# An antibody against a Microbacterium Hpt domain

The surface this antibody Fv covers on a Microbacterium Hpt domain-containing protein consists of the last helix, the short tail after it, and nearby helical patches from earlier in the chain.

Target: MSSSVISESEPHLTVDPQRLERLCADLDGDTEAVTGFISAFVRMWPARLDRVRGAVHRNDVEAILDSALSIRSSSGMIGAAQLGAVAVDVERCGRRGDVTGAHALIPRLSTAGSATVTVLSEMLVAGRY

Starting antibody: VH: QVQLQQWGAGLLKPSETLSLTCAVYGVSSKRYYWYWIRQPPGKGLEWIGEITYYGSINYNPSLKSRVTISVDTSKNQFSLKLSSVTAADTAVYYCARLEFRLEGGLPVPKDIWGQGTMVTVSS VL: DIQMTQSPSSLSASVGDRVTITCRASQSVLSHLNWYQQKPGKAPKLLIYAASRLQSGVPSRFSGSGSGTDFTLTISSLQPEDFATYYCQQTFRKTITFGQGTKLEIK

Computed backbone of the complex, before any changes:
């Protein structure tokens, strides 16, 4: 019997709960370590976004790619699927030298990042992940 | 002001399925945790399970084989089904909702509870 | 599962008294510990979250402290409206558990 009622079209799929379960299992059930990873992500997000913005402002294609890969990697670790998907699009722009395309994606990256940080911050208050 | 109203059959026979619904009214947040909690008469609180707006679903392991929780986002409704009931399932059942607002960049929770539904399973 | 044990199970006190209720977790819950108040015939109400954070609208005579396994709810000067049952709740693990409750009665 299915227990899920959240469809794939719902806008609230910003963090994949199954990825967080896998992270916890990879850390031998160490929920305190998972808390640390979530806390670090929330703390570091403003700087990560600023790094992409700066790279775009300088027309620095290599920095666009490097900053997008950093966001994708960190997003993947904590299950931030929505943010990770936007980071992949920015990464593609970096790979093909498309600074204009990367610039156009900044609002989406910012919005997805803010939504992710909000969910993670609420998880830290609610305590269970 | 956000309010929860709950309804469902209050008297069941053993082996039937308990079915309760909770609706949120007022200007509610899309960022929420929904809970079902029950309380046998004169006894303590027991968490049944929860659904979050980002898709996490968790059940009390002692009830997991019999319980289903669901959300209908188009109707702003939250449902509980508990199959194969016995007298041990007699309790007041509460739906509850945890919503957040930001204060200084940090989330601050606000709990919102339904009125409770007394469910009696005849012996 | 993390078992939550409250002490005492019941308590009689007078208006104006300082009241302390304790909650012990069978394993560390860090600071993921809530306190609820429940009056007869009513739904529970969140008083304290994250061990020590006061919920909006809750009088400042209520306070929470502790981390890890040992937690305390304190009412600094008991008022007539504080006679209720109090529950601790750990939210650290996905299986949420409550303490058995502490009934606070008027002496």
């Amino acid at each position: 019997m299915s227990s899920s009622v959240i469809s794939e079209s719902e806008p609230h799929l910003t963090v994949d709960p199954q990825r967080l379960e896998r992270l916890c299992a990879d850390l031998d059930g160490d929920t305190e370590a998972v808390t640390g990873f979530i806390s670090a992500f929330v703390r570091m997000w403003p700087a990560r976004l600023d790094r992409v913005r700066g790279a775009v402002h300088r027309n620095d294609v290599e920095a666009i790619l490097d900053s997008a890969l950093s966001i994708r990697s960190s997003s993947g670790m904590i299950g931030a699927a929505q943010l990770g998907a936007v980071a992949v699009d920015v990464e593609r722009c970096g790979r093909r030298g498309d600074v204009t395309g990367a610039h156009a994606l900044i609002p989406r990256l910012s919005t997805a990042g803010s939504a992710t940080v909000t969910v993670l911050s609420e998880m830290l208050v609610a305590g269970r992940y | 002001q956000v309010q929860l109203q709950q309804w469902g059959a209050g008297l069941l026979k053993p082996s039937e399925t308990l079915s309760l619904t909770c609706a949120v009214y007022g200007v509610s947040s899309k960022r929420y945790y929904w809970y079902w909690i029950r309380q046998p008469p004169g006894k303590g609180l027991e968490w049944i399970g929860e659904i979050t707006y980002y898709g996490s679903i968790n059940y009390n392991p002692s009830l997991k084989s019999r319980v289903t929780i669901s959300v209908d986002t188009s109707k702003n409704q939250f449902s509980l089904k508990l199959s194969s009931v016995t007298a041990a399932d007699t309790a007041v059942y509460y739906c509850a909702r945890l919503e957040f607002r930001l204060e200084g960049g940090l989330p601050v929770p606000k709990d919102i509870w339904g009125q409770g539904t007394m469910v009696t399973v005849s012996s | 599962d993390i078992q939550m044990t409250q002490s005492p199970s019941s308590l009689s006190a007078s208006v104006g008294d300082r009241v302390t209720i304790t909650c012990r977790a069978s394993q560390s819950v860090l600071s993921h510990l809530n306190w609820y108040q429940q009056k007869p015939g009513k739904a529970p109400k969140l008083l304290i979250y994250a061990a020590s954070r006061l919920q909006s609208g809750v009088p400042s005579r209520f306070s929470g402290s502790g981390s890890g396994t040992d937690f305390t709810l304190t009412i600094s000067s008991l008022q007539p409206e504080d006679f209720a049952t109090y529950y601790c709740q750990q939210t650290f693990r996905k299986t949420i558990t409550f303490g058995q409750g502490t009934k606070l009665e008027i002496k």

All structures and binding effects here are computed, not measured, and may be mistaken. Numbering runs sequentially along each chain. Each variant builds on the working design, the best so far.

## Around the target's tail

Heavy-chain Y35 hydrogen-bonds to target R128, heavy-chain S56 rests on target P17, and light-chain F92 meets target T31. Does heavy-chain Y35→T/S56→F with light-chain F92→H weaken or strengthen the association?

It is predicted to weaken it. No reliable pose emerges, so the lost hydrogen bond is only one possible cause.

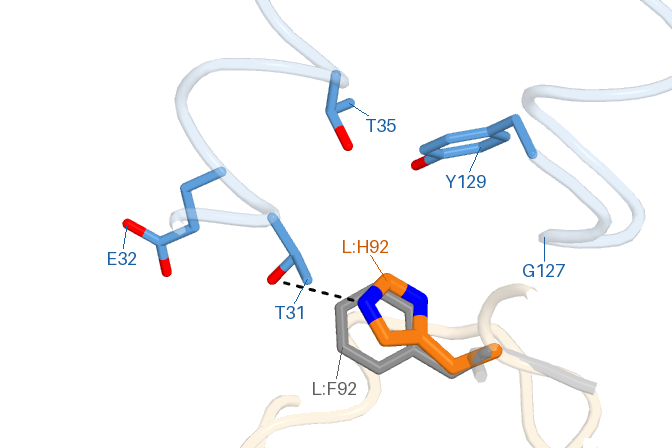
Light-chain F92→H near target T31, E32 and Y129, with the old side chain gray, the new one orange and target residues blue. These views use one predicted model apiece and draw its polar contacts as dashes; the description keeps to bonds found in a majority of the models.

Heavy-chain I57 grazes target S4 and V5, while light-chain H32 lies against target G127. Which way does binding move with heavy-chain I57→T and light-chain H32→Y?

Sharply downward, in the prediction. The antibody cannot be placed confidently, though tyrosine might crowd the tail.

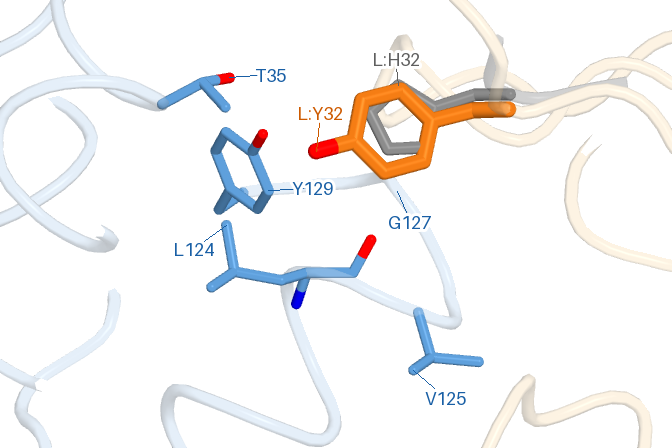
Light-chain H32→Y, laid onto the earlier pose, near target L124, G127 and Y129.

## Along the last helix and its neighbors

Neither heavy-chain W34 nor L102 touches the target steadily. Would heavy-chain W34→S/L102→R hurt how the antibody sticks?

No, it is predicted to help, and this becomes the working design. The pose shifts, heavy-chain R102 brushes target T118, and heavy-chain Y54 leaves target M123. These contacts do not explain the gain.

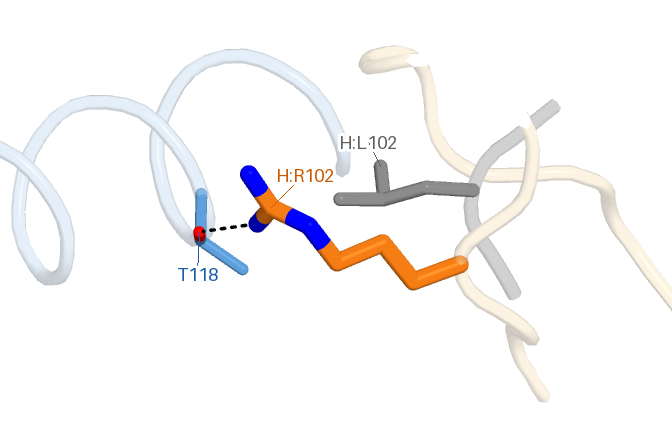
Heavy-chain L102→R beside target T118.

Heavy-chain Y53 now leans on target L13, and light-chain I96 on target R128. What is the best estimate for heavy-chain Y53→H with light-chain I96→T: stronger, weaker or preserved binding?

Weaker, by this prediction. The histidine hydrogen-bonds to target E122 and the threonine to target R128. Such bonds compete with water and may not repay the lost packing.

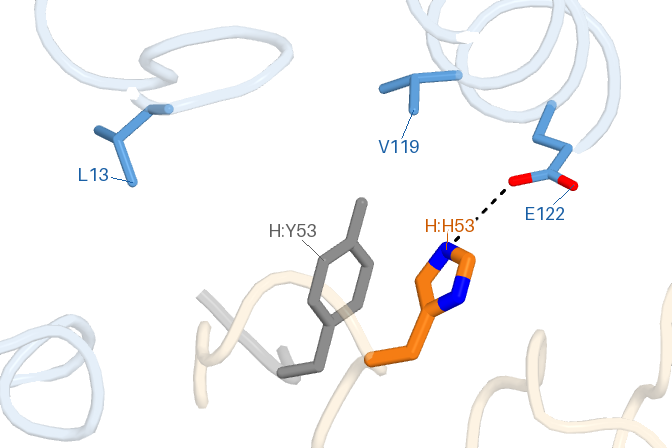
Heavy-chain Y53→H among target L13, V119 and E122.

Heavy-chain R31 forms a salt bridge with target E122, and heavy-chain Y33 covers target A126 and R128. Does heavy-chain R31→Y/Y33→L loosen or tighten the association?

It is predicted to loosen it greatly, leaving no dependable pose. Losing a charge pair and a well-placed ring together is a plausible cause.

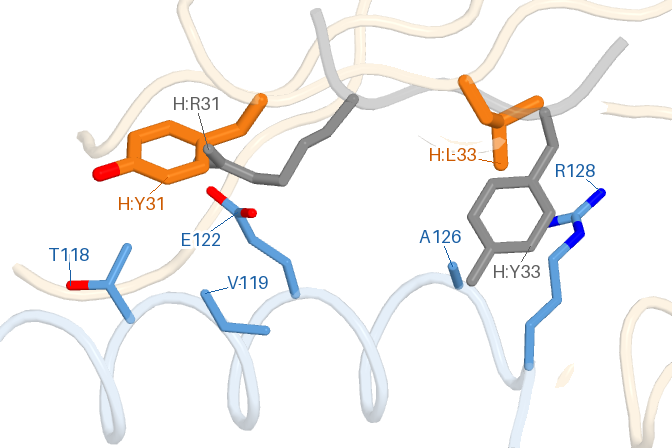
Heavy-chain R31→Y/Y33→L with target E122, A126 and R128.

Besides heavy-chain Y33 on target A126 and R128, heavy-chain Y54 touches target P17, and heavy-chain P107 touches target S121 and E122. Where does binding go with heavy-chain Y33→Q/Y54→W/P107→N?

Far downward, as modelled. In a shifted pose, glutamine hydrogen-bonds to target R128, tryptophan spans target P17, M123 and A126, and asparagine keeps only target E122. The added contacts apparently cannot replace the original rings' fit.

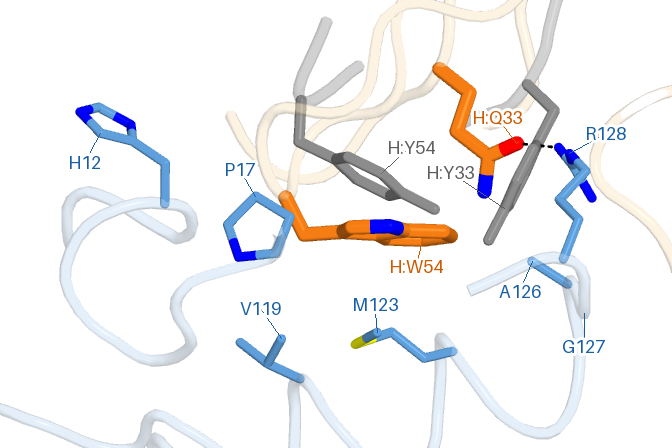
Heavy-chain Y33→Q/Y54→W near target P17, M123, A126 and R128.

Heavy-chain R31 pairs with target E122, while heavy-chain P107 and P109 cover target S121, E122 and V125. Would heavy-chain R31→E/P107→N/P109→Y hurt binding?

Yes, it is predicted to. Asparagine hydrogen-bonds to the backbone of target S121 and tyrosine keeps target V125, but glutamate sits near target E122, where like charges probably repel.

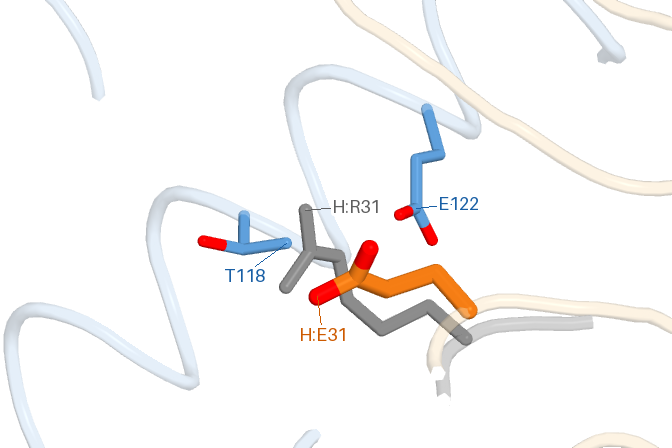
Heavy-chain R31→E beside target T118 and E122, with the old binder laid onto the new pose.

## Charge pairs and aromatic contacts

Light-chain Y49, a framework residue, touches target V125; light-chain K94 bridges to target E21 and lies along target R128. Should light-chain Y49→W/K94→Y strengthen, weaken or preserve binding?

Weaken it considerably, by this estimate. There is no trustworthy pose, but tyrosine cannot supply lysine's charge, which may matter.

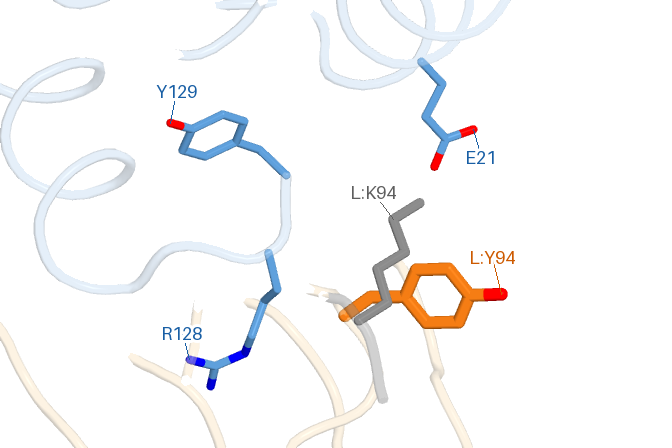
Light-chain K94→Y, laid onto the earlier pose, with target E21, R128 and Y129.

Target E122 meets both heavy-chain R31 and heavy-chain F100, whose ring also covers target V125. Does heavy-chain R31→K/F100→E weaken or strengthen the association?

The prediction is a large weakening, with no settled pose. Lysine keeps the positive charge, so suspicion falls on putting an acid beside target E122, though neither substitution is tested alone.

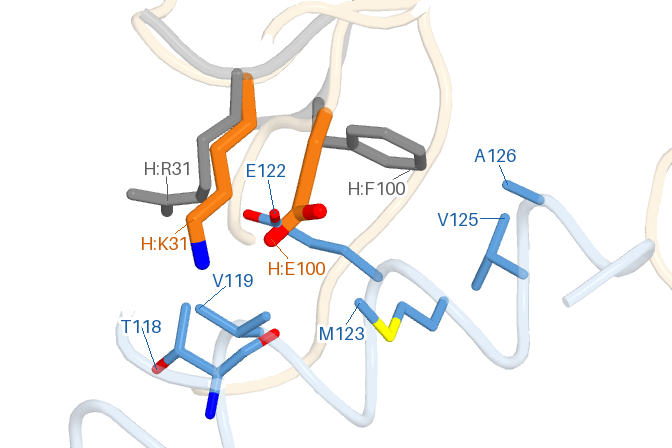
Heavy-chain R31→K/F100→E, laid onto the earlier pose, near target E122 and V125.

Heavy-chain K30 and K110 make no lasting target contact. Which direction does binding take with heavy-chain K30→R/K110→E?

Upward, as computed, and both join the working design. Neither new residue holds the target, but heavy-chain Y53 and Y54 regain target V119 and M123, respectively, suggesting an indirect effect.

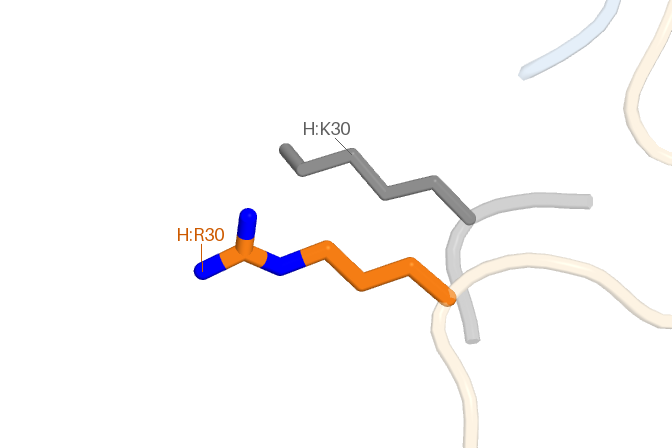
Heavy-chain K30→R, with no target residue close enough to draw.

Heavy-chain Y33 still covers target A126 and R128, and heavy-chain P107 now spans target S121, E122 and V125. Would heavy-chain Y33→W/P107→F hurt the antibody's hold?

Yes, badly, according to the prediction. Tryptophan keeps the same partners, but phenylalanine misses target V125 and neighboring contacts rearrange. The larger rings may fit poorly here.

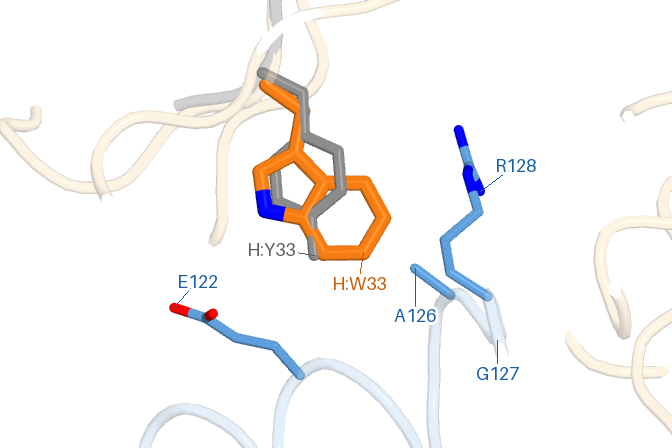
Heavy-chain Y33→W near target A126 and R128, with the old binder laid onto the new pose.

## The heavy-chain loops around target V119

Heavy-chain R31 pairs with target E122, heavy-chain Y53 hydrogen-bonds to it and touches target V119, and heavy-chain R102 skims target T118, S121 and E122. What is the estimate for heavy-chain R31→E/Y53→H/R102→N?

Much weaker predicted binding. Histidine and asparagine make no steady contact, and glutamate again faces target E122, probably repelling it.

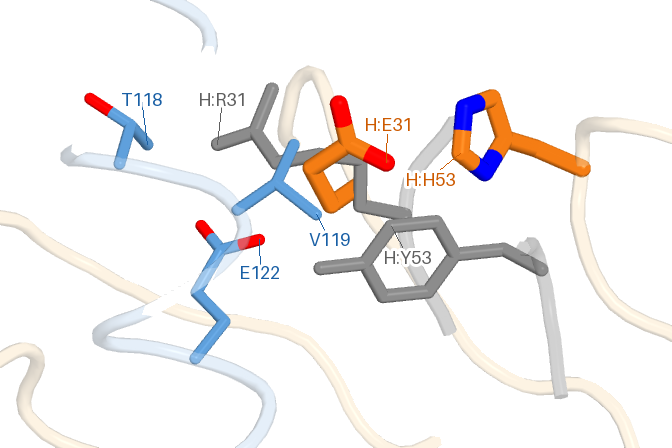
Heavy-chain R31→E/Y53→H with target T118, V119 and E122.

Starting from those same contacts, does heavy-chain Y53→V/R102→N weaken or strengthen the association?

Neither, as predicted, so the working design stays. Valine loses touch with the target and asparagine just reaches target T118. Both old side chains look dispensable, which points toward the charge reversal in the previous variant, although histidine may also have contributed.

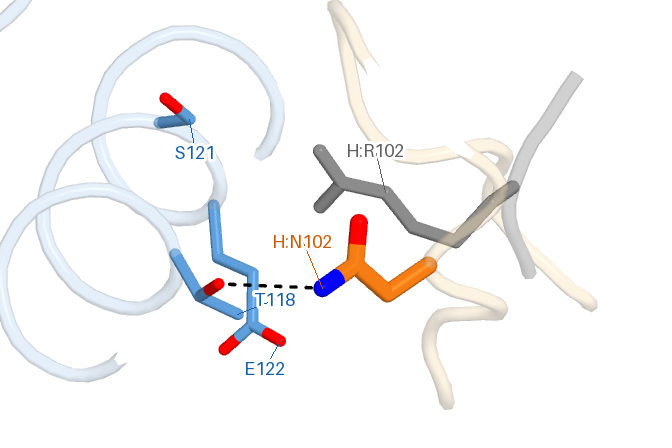
Heavy-chain R102→N near target T118, S121 and E122.

## Toward the earlier helices

Heavy-chain Y54 sits on target P17 and M123, and heavy-chain F100 on target E122 and A126. Which way does binding move with heavy-chain Y54→F/F100→V?

Downward, as modelled. The pose shifts, phenylalanine keeps only target P17, and valine only target E122. The helix may need a broad ring at heavy-chain 100, consistent with the earlier glutamate variant.

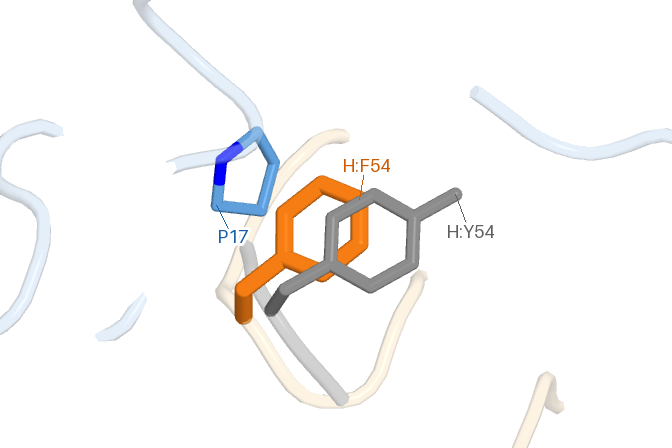
Heavy-chain Y54→F beside target P17, with the old binder laid onto the new pose.

Light-chain F92 touches target T31, while heavy-chain D111 and light-chain S31 have no stable target partner. Would heavy-chain D111→M with light-chain S31→N/F92→W hurt binding?

No, it is expected to help, and all three are kept. In a shifted pose, tryptophan spreads across target T31, E32, T35 and Y129, while the other two still lack steady contact. Its wider face is a plausible reason, but its share is not isolated.

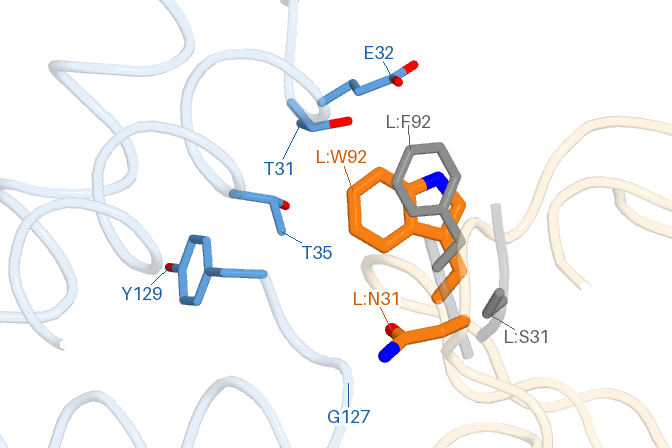
Light-chain S31→N/F92→W with target T31, E32, T35 and Y129.

## The whole interface

The best design overall carries heavy-chain K30→R/W34→S/L102→R/K110→E/D111→M and light-chain S31→N/F92→W. Its predicted binding is far better than the starting antibody's. The interface, modelled with moderate confidence, also includes a salt bridge from heavy-chain R30 to target E8.

Final antibody: VH: QVQLQQWGAGLLKPSETLSLTCAVYGVSSRRYYSYWIRQPPGKGLEWIGEITYYGSINYNPSLKSRVTISVDTSKNQFSLKLSSVTAADTAVYYCARLEFRREGGLPVPEMIWGQGTMVTVSS VL: DIQMTQSPSSLSASVGDRVTITCRASQSVLNHLNWYQQKPGKAPKLLIYAASRLQSGVPSRFSGSGSGTDFTLTISSLQPEDFATYYCQQTWRKTITFGQGTKLEIK

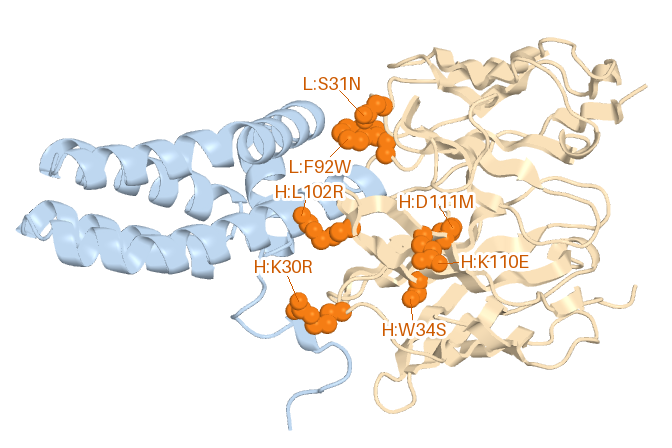
The final complex, with the target pale blue, the binder pale orange and side chains that differ from the start as orange spheres.

Because substitutions came in groups, preferences at single positions are inferences. The predictions favor complementary charges: heavy-chain R31 against target E122, light-chain K94 against target E21, and the never-varied heavy-chain E50 against target R128.

They also favor rings of suitable size: tyrosine at heavy-chain 33 over target A126 and R128, phenylalanine at heavy-chain 100 and proline at heavy-chain 107 along the last helix, histidine at light-chain 32 by the tail, and tryptophan at light-chain 92 across target T31 and Y129.

They disfavor acids near target E122, enlarging heavy-chain 33 and 107 together, and trading close packing for polar side chains, even ones that gain a hydrogen bond.